# Substitutions in a minibinder against a YheU family protein

The target is a YheU family protein from Catenulispora.

Target sequence: MDRVDLEALVVRLVDQVQRDGYAVEYEVEDPASLRELLRHEARHRGIRIQTGTVTADERAVWVYRPAEGESPRTSEEAE

Starting binder sequence: MLSEEEREAERRFYRRLRSQLVIADGFSPRQIRAMARYLLRQLRHPEETAFRDYSPEQARVFERVLRALLRGASPEEVRRRFGIPPQ

The predicted pose of the binder on its target:
């Protein structure tokens, strides 16, 4: 995946997570790089996200936006 | 009846389904609901999604899995109910 395609993917995924609270991409060529770019884009937009990966077989990257009313320190305890 | 491409697409579908459940294993109930709602929305409006190439049968299976998760079924219960092996 070239840089232009990667930048477009990052924008789309952050748009989706900001709108829907979750997004996922499958068959990601470089999950670590994508996650770093997602965090950077989220920081630029002023939103908090969580992200992770799954097994190498699928190379998926997921992105989640915590609920607005939760403190980062208590988010898991509140659930 | 199935070409090589169709067989690979079916294997890819089940790999993605299994991977989605592995993601859910690490999620809180709130995260699972958000995930399920997002994916159901994508399935109903597939024009710019990874699900554009799912067959009608694949889309129905995925939808049933997502609806079960949204109603509170655990990933393990879903695996058992739908015959999905763990990763």
């Amino acid at each position: 995946m070239d840089r232009v395609d990667l930048e477009a993917l990052v924008v789309r995924l952050v748009d989706q997570v900001q709108r829907d609270g979750y997004a996922v991409e499958y068959e990601v060529e470089d999950p670590a790089s994508l996650r770093e770019l997602l965090r950077h884009e989220a920081r630029h937009r002023g939103i908090r996200i969580q992200t992770g990966t799954v097994t190498a077989d699928e190379r998926a990257v997921w992105v989640y936006r915590p609920a607005e009313g939760e403190s980062p320190r208590t988010s898991e305890e509140a659930e | 009846m199935l070409s090589e491409e169709e067989r690979e697409a079916e294997r890819r579908f089940y790999r993605r389904l299994r991977s989605q459940l592995v993601i859910a294993d690490g999620f809180s109930p709130r995260q699972i609901r958000a995930m399920a709602r997002y994916l159901l929305r994508q399935l109903r409006h597939p024009e710019e999604t990874a699900f554009r190439d799912y067959s009608p049968e694949q889309a129905r299976v995925f939808e049933r899995v997502l609806r079960a998760l949204l109603r509170g079924a655990s990933p393990e219960e879903v695996r058992r109910r739908f015959g999905i092996p763990p990763q």

All structures, and all effects on binding, are computed rather than measured.

1. R15→Y is expected to weaken binding. In the binder's first helix, R15 only grazes target D57 and E58. The tyrosine rests against target D57 and hydrogen-bonds to it, while binder A50 loses contact with target Y26. These small changes do not clearly explain the decline. The starting design remains the running best.

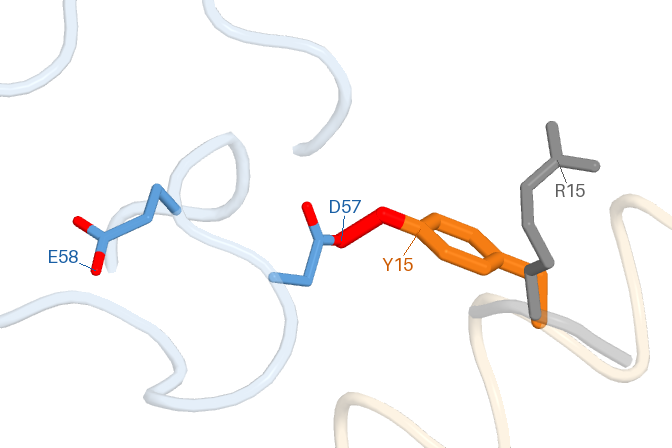
R15→Y beside target D57 and E58, with the old side chain gray, the new one orange and target residues blue. Each close-up shows one of several predicted models, with close polar atoms joined by dashes; the text follows the consensus of the predictions, so the two can differ.

2. The variant with A34→R and Q87→Y, modelled in complex with the target, appears to be a far stronger binder. In the second helix, A34 scarcely reaches target Y22 and Y64, whereas the arginine hydrogen-bonds to target Y64, lies against A67 and forms a salt bridge with E70. At the binder's C-terminus, Y87 meets target A56, where glutamine had no stable contact. Arginine's reach and charge plausibly suit this site, although the round does not separate the substitutions. Both are carried forward.

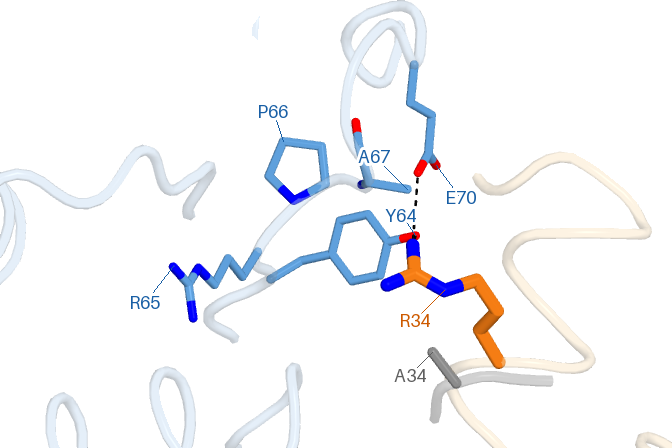
A34→R with target Y64, R65, P66, A67 and E70.

3. R16→K is predicted to make little difference. Lysine preserves this first-helix position's packing against target Y26 but loses the salt bridge to target E27. New salt bridges, from binder R12 to target E27 and from binder R52 to target E25, may compensate. The running best keeps R16.

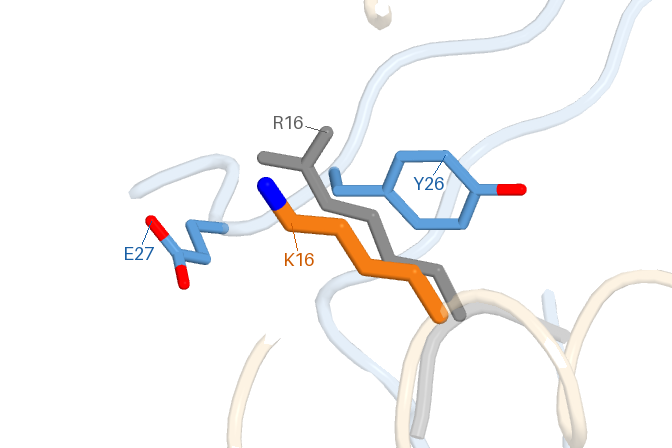
R16→K beside target Y26 and E27.

4. With F27→L, computed binding comes out weaker than for the running best. From the loop between the binder's first two helices, F27 packs against target W62, Y64 and R73; leucine merely brushes R73. The smaller aliphatic side chain apparently cannot cover this largely aromatic patch as the ring does. F27 stays.

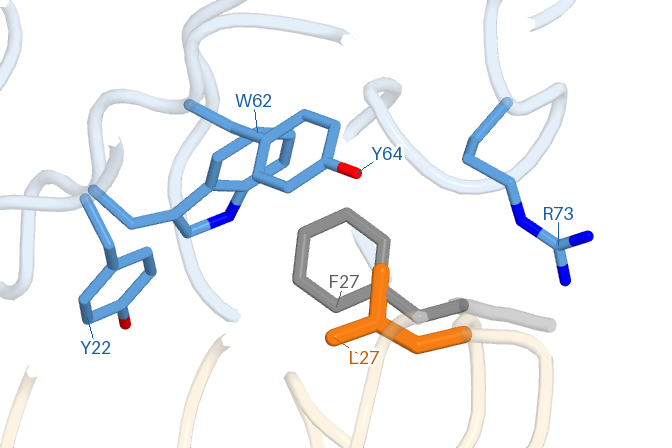
F27→L among target Y22, W62, Y64 and R73.

5. Bearing R15→K and F27→V, the binder is predicted to bind far less strongly. Position 15 exchanges the salt bridge it has with target E27 in the running best for one with target D57. Valine, like leucine, loses target W62 and Y64 and hardly reaches R73. Lost aromatic packing probably contributes, given round 4, but the lysine may also matter. Neither is kept.

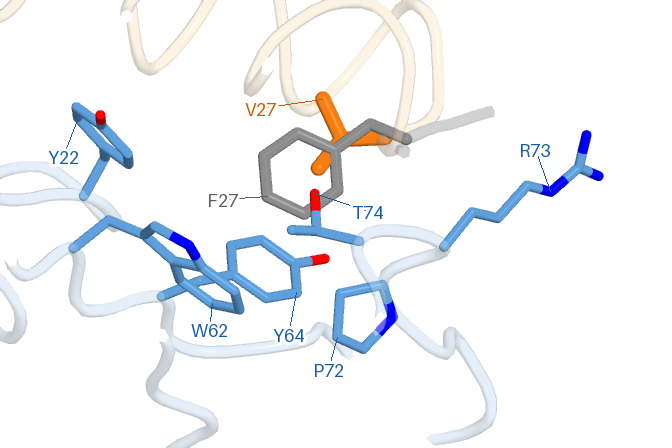
F27→V near target Y22, W62, Y64 and R73.

6. Compared with the running best, the variant with R16→P, I23→R and R34→D ranks far lower for predicted binding. It cannot be placed reliably on the target, so only the earlier contacts are known: R16 with target Y26 and E27, first-helix I23 with target V54 and W62, and R34 with target Y64, A67 and E70. Proline could distort the helix, arginine brings charge to a hydrophobic patch, and aspartate could repel target E70. All three are discarded.

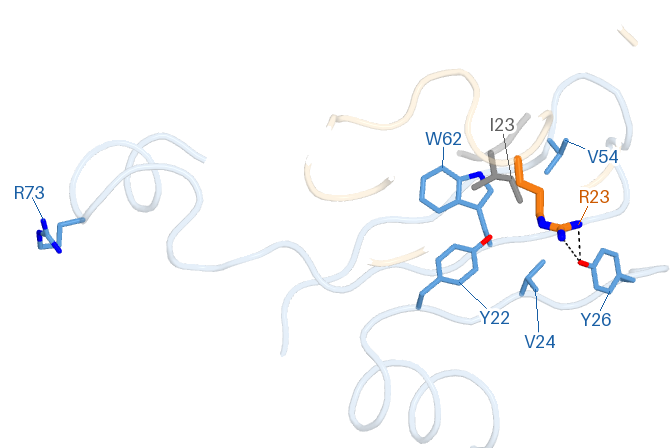
I23→R with target Y22, V24, Y26, V54 and W62.

7. Together, R16→W, Q20→F and R41→Q are expected to weaken binding greatly. Again the model gives no dependable complex. In the running best, R16 and second-helix R41 form salt bridges with target E27 and D20, respectively, and first-helix Q20 hydrogen-bonds to target Y22 and Y26. Removing both charges and the amide at position 20 probably costs these polar links, though no single substitution can be blamed. None is retained.

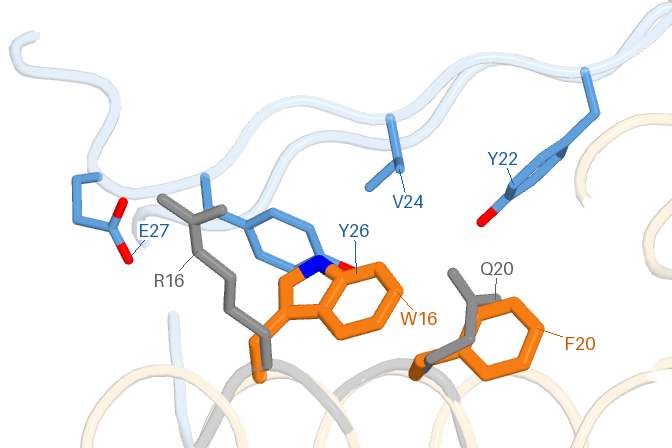
R16→W and Q20→F laid onto the earlier design's pose, near target Y22, V24, Y26 and E27.

8. Modelled with the target, the variant carrying I23→D and Q31→M seems a much weaker binder. D23 still touches target V54 and gains hydrogen bonds to T55, but loses W62. In the second helix, M31 trades glutamine's hydrogen bond to target E70 for added packing against target Y22 and W62. The binder shifts, separating its R16 from target E27 and its S19 from target V54. A carboxylate at the hydrophobic patch may drive this movement, but its effect is not isolated. The running best stands.

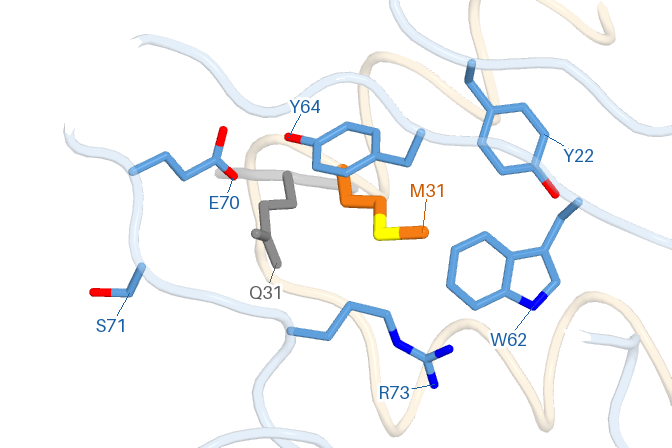
Q31→M among target Y22, W62, Y64 and E70.

9. G26→L is computed to be a probable improvement. At the end of the first helix, glycine has only marginal contact with target R73 and T74. Leucine reaches target W62, plausibly extending the hydrophobic contact made by binder I23 and F27. Elsewhere, binder R16 gains a backbone hydrogen bond to target Y26, binder A50 meets target V24, and binder R52 pairs with target E25. L26 is carried forward.

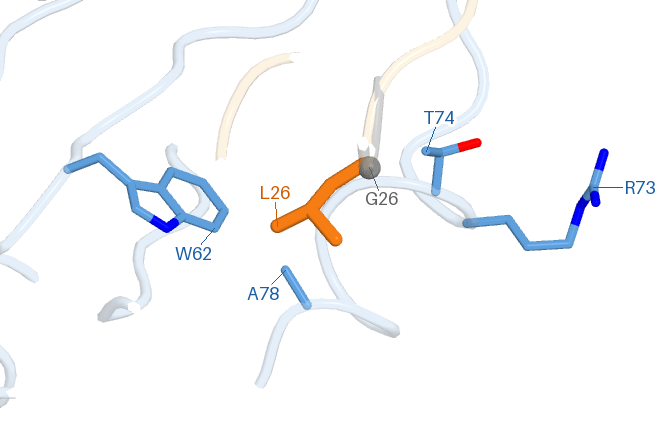
G26→L with target W62, R73, T74 and A78.

10. With R15→S, R16→Q and I23→R, predicted binding is far weaker than for the running best. No trustworthy placement emerges. Both original arginines form salt bridges with target E27, and I23 sits against target Y22, V54 and W62. Losing those charge pairs, forcing a charge into the hydrophobic patch, or both could account for the result. The substitutions are dropped.

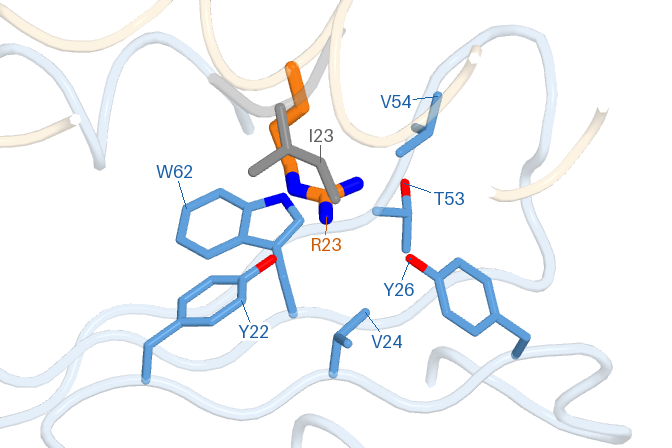
I23→R superimposed on the earlier design's pose, near target Y22, V54 and W62.

11. Bearing S19→H, M35→A and Y38→A, the binder is predicted to bind with roughly unchanged strength. In the first helix, H19 keeps serine's contact with target V54 and D57 but not its hydrogen bond to D57. In the second, A35 still touches target Y22, and A38 retains target D20 and Y22 while losing G21. Large side chains may be unnecessary at these two positions, although opposing effects could cancel. None is adopted.

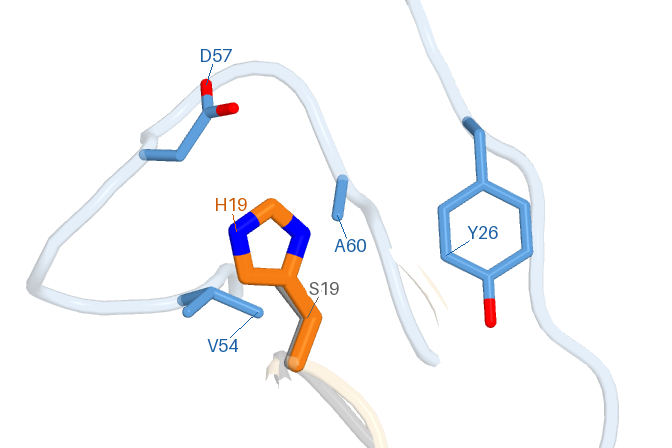
S19→H beside target Y26, V54, D57 and A60.

12. Against the running best, the L39→M variant ranks about equally for computed binding. Either side chain at this second-helix position lies against target Y22, which suggests that similarly sized hydrophobic residues serve alike. L39 stays.

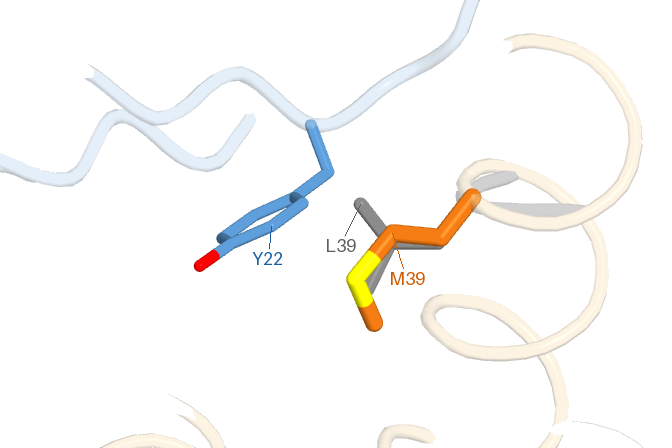
L39→M next to target Y22.

13. Y38→F combined with F51→D is expected to weaken binding. F38 keeps tyrosine's contacts with target D20 and G21 but loses Y22. In a binder loop, F51 rests on target V24, whereas aspartate finds no lasting partner. Binder Q42 also loses its hydrogen bond to the backbone of target Y22. Any of these losses could contribute, and neither substitution is kept.

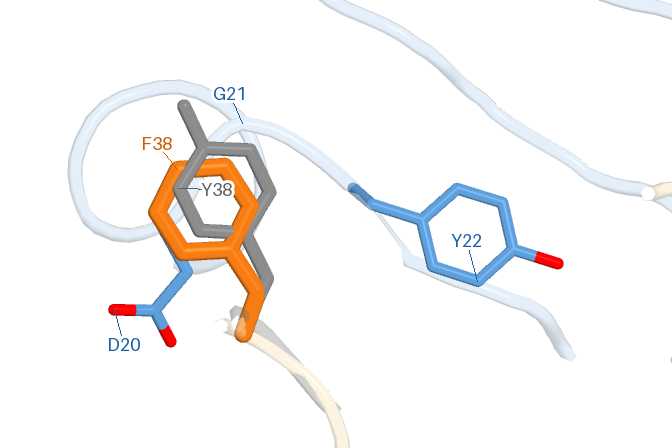
Y38→F with target D20, G21 and Y22.

14. The F51→H variant, modelled in the complex, seems essentially no different as a binder. Histidine only skims target V24, where phenylalanine packs against it. That contact therefore appears to matter little, and its loss alone is unlikely to explain round 13. F51 remains.

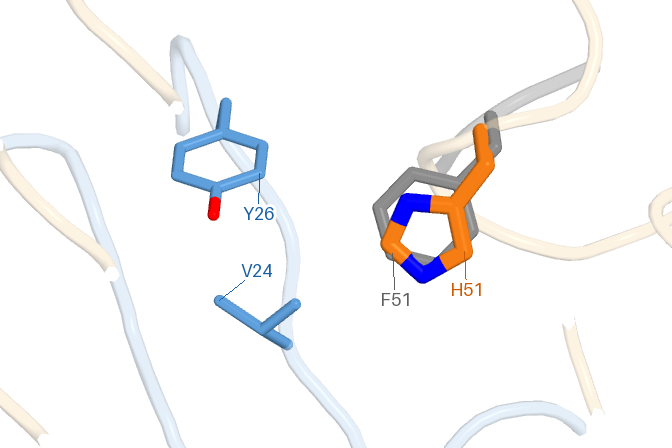
F51→H near target V24 and Y26.

15. For L26→G, Y38→A and Y87→Q together, the prediction is a probable improvement. G26 gives up target W62, A38 keeps target D20 and Y22 but not G21, and Q87 touches target A56 as the tyrosine did. Binder Q20 gains a hydrogen bond to target Y26, while binder F27 and R34 gain packing against target Y22 and Y64, respectively. Less bulk may let the helices settle differently, but the contacts do not fully explain the gain: leucine is favored in round 9, and Y38→A belongs to a neutral variant in round 11. All three are carried forward.

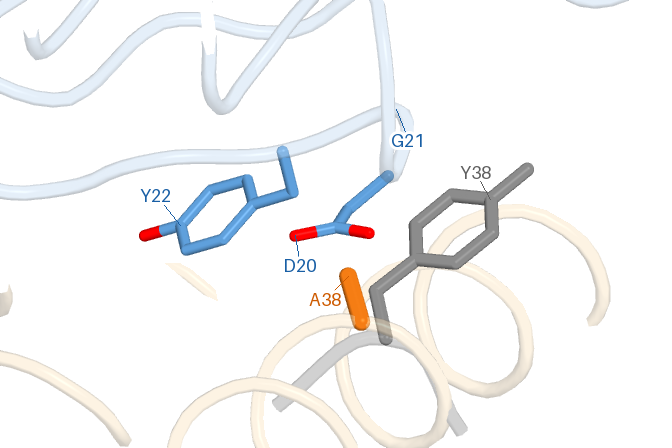
Y38→A beside target D20, G21 and Y22.

16. With R34→I, M35→Y and F51→Y, modelled binding comes out weaker than for the running best. R34 hydrogen-bonds to target Y64 and the R65 backbone and lies against Y64 and A67; isoleucine makes only glancing contact with target D20 and Y64. Y35 preserves the contact with target Y22, and Y51 moves from target V24 to Y26, adding a hydrogen bond. Loss of the arginine's network is a likely cause, though not tested alone. None is kept.

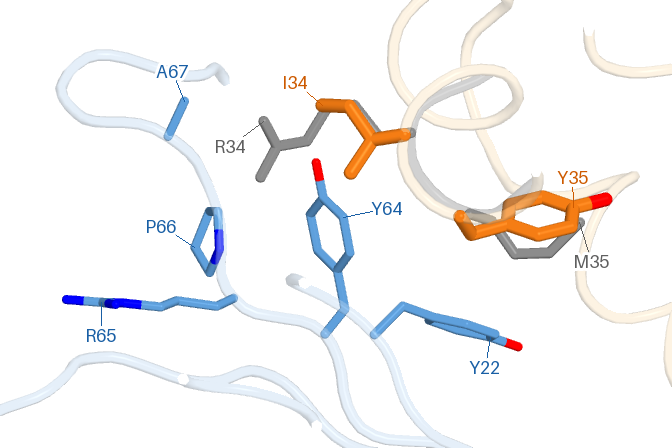
R34→I and M35→Y with target Y22, Y64, R65, P66 and A67.

The best design overall comes from round 15. It differs from the start only by A34→R and Y38→A, and is predicted to bind far more strongly, with a confidently modelled interface.

Final binder sequence: MLSEEEREAERRFYRRLRSQLVIADGFSPRQIRRMARALLRQLRHPEETAFRDYSPEQARVFERVLRALLRGASPEEVRRRFGIPPQ

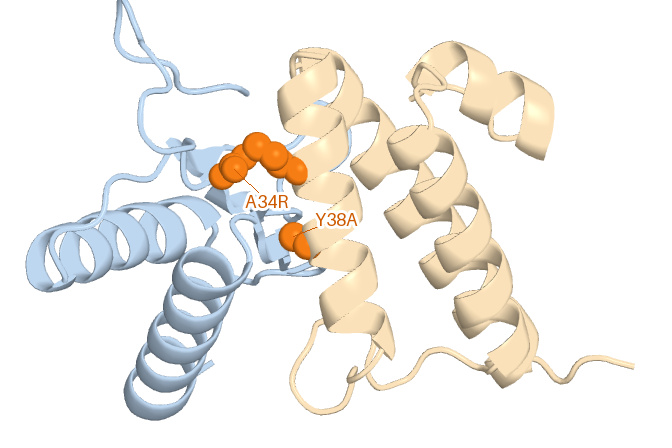
The final complex, with the target pale blue, the binder pale orange and the side chains from A34→R and Y38→A as orange spheres.

The predictions favor a binder that covers target Y22, V54, W62 and Y64 with hydrophobic side chains, notably an aliphatic residue at binder position 23 and an aromatic ring at 27. Of the two, only F27 is supported by a single substitution. Around this patch, the favored designs place a long, positive hydrogen-bond donor at 34 toward target Y64 and the following loop, an amide at 20 between target Y22 and Y26, and positive residues at 16 and 41 facing target E27 and D20. Alanine suffices at binder position 38, and lysine at 16, methionine at 39 and histidine at 51 are tolerated.

The predictions argue against replacing binder F27 with a smaller aliphatic residue. On the evidence of combined substitutions, they also disfavor charge at 23, proline within the first helix, an acidic or branched hydrophobic residue at 34, and removing several polar links at once.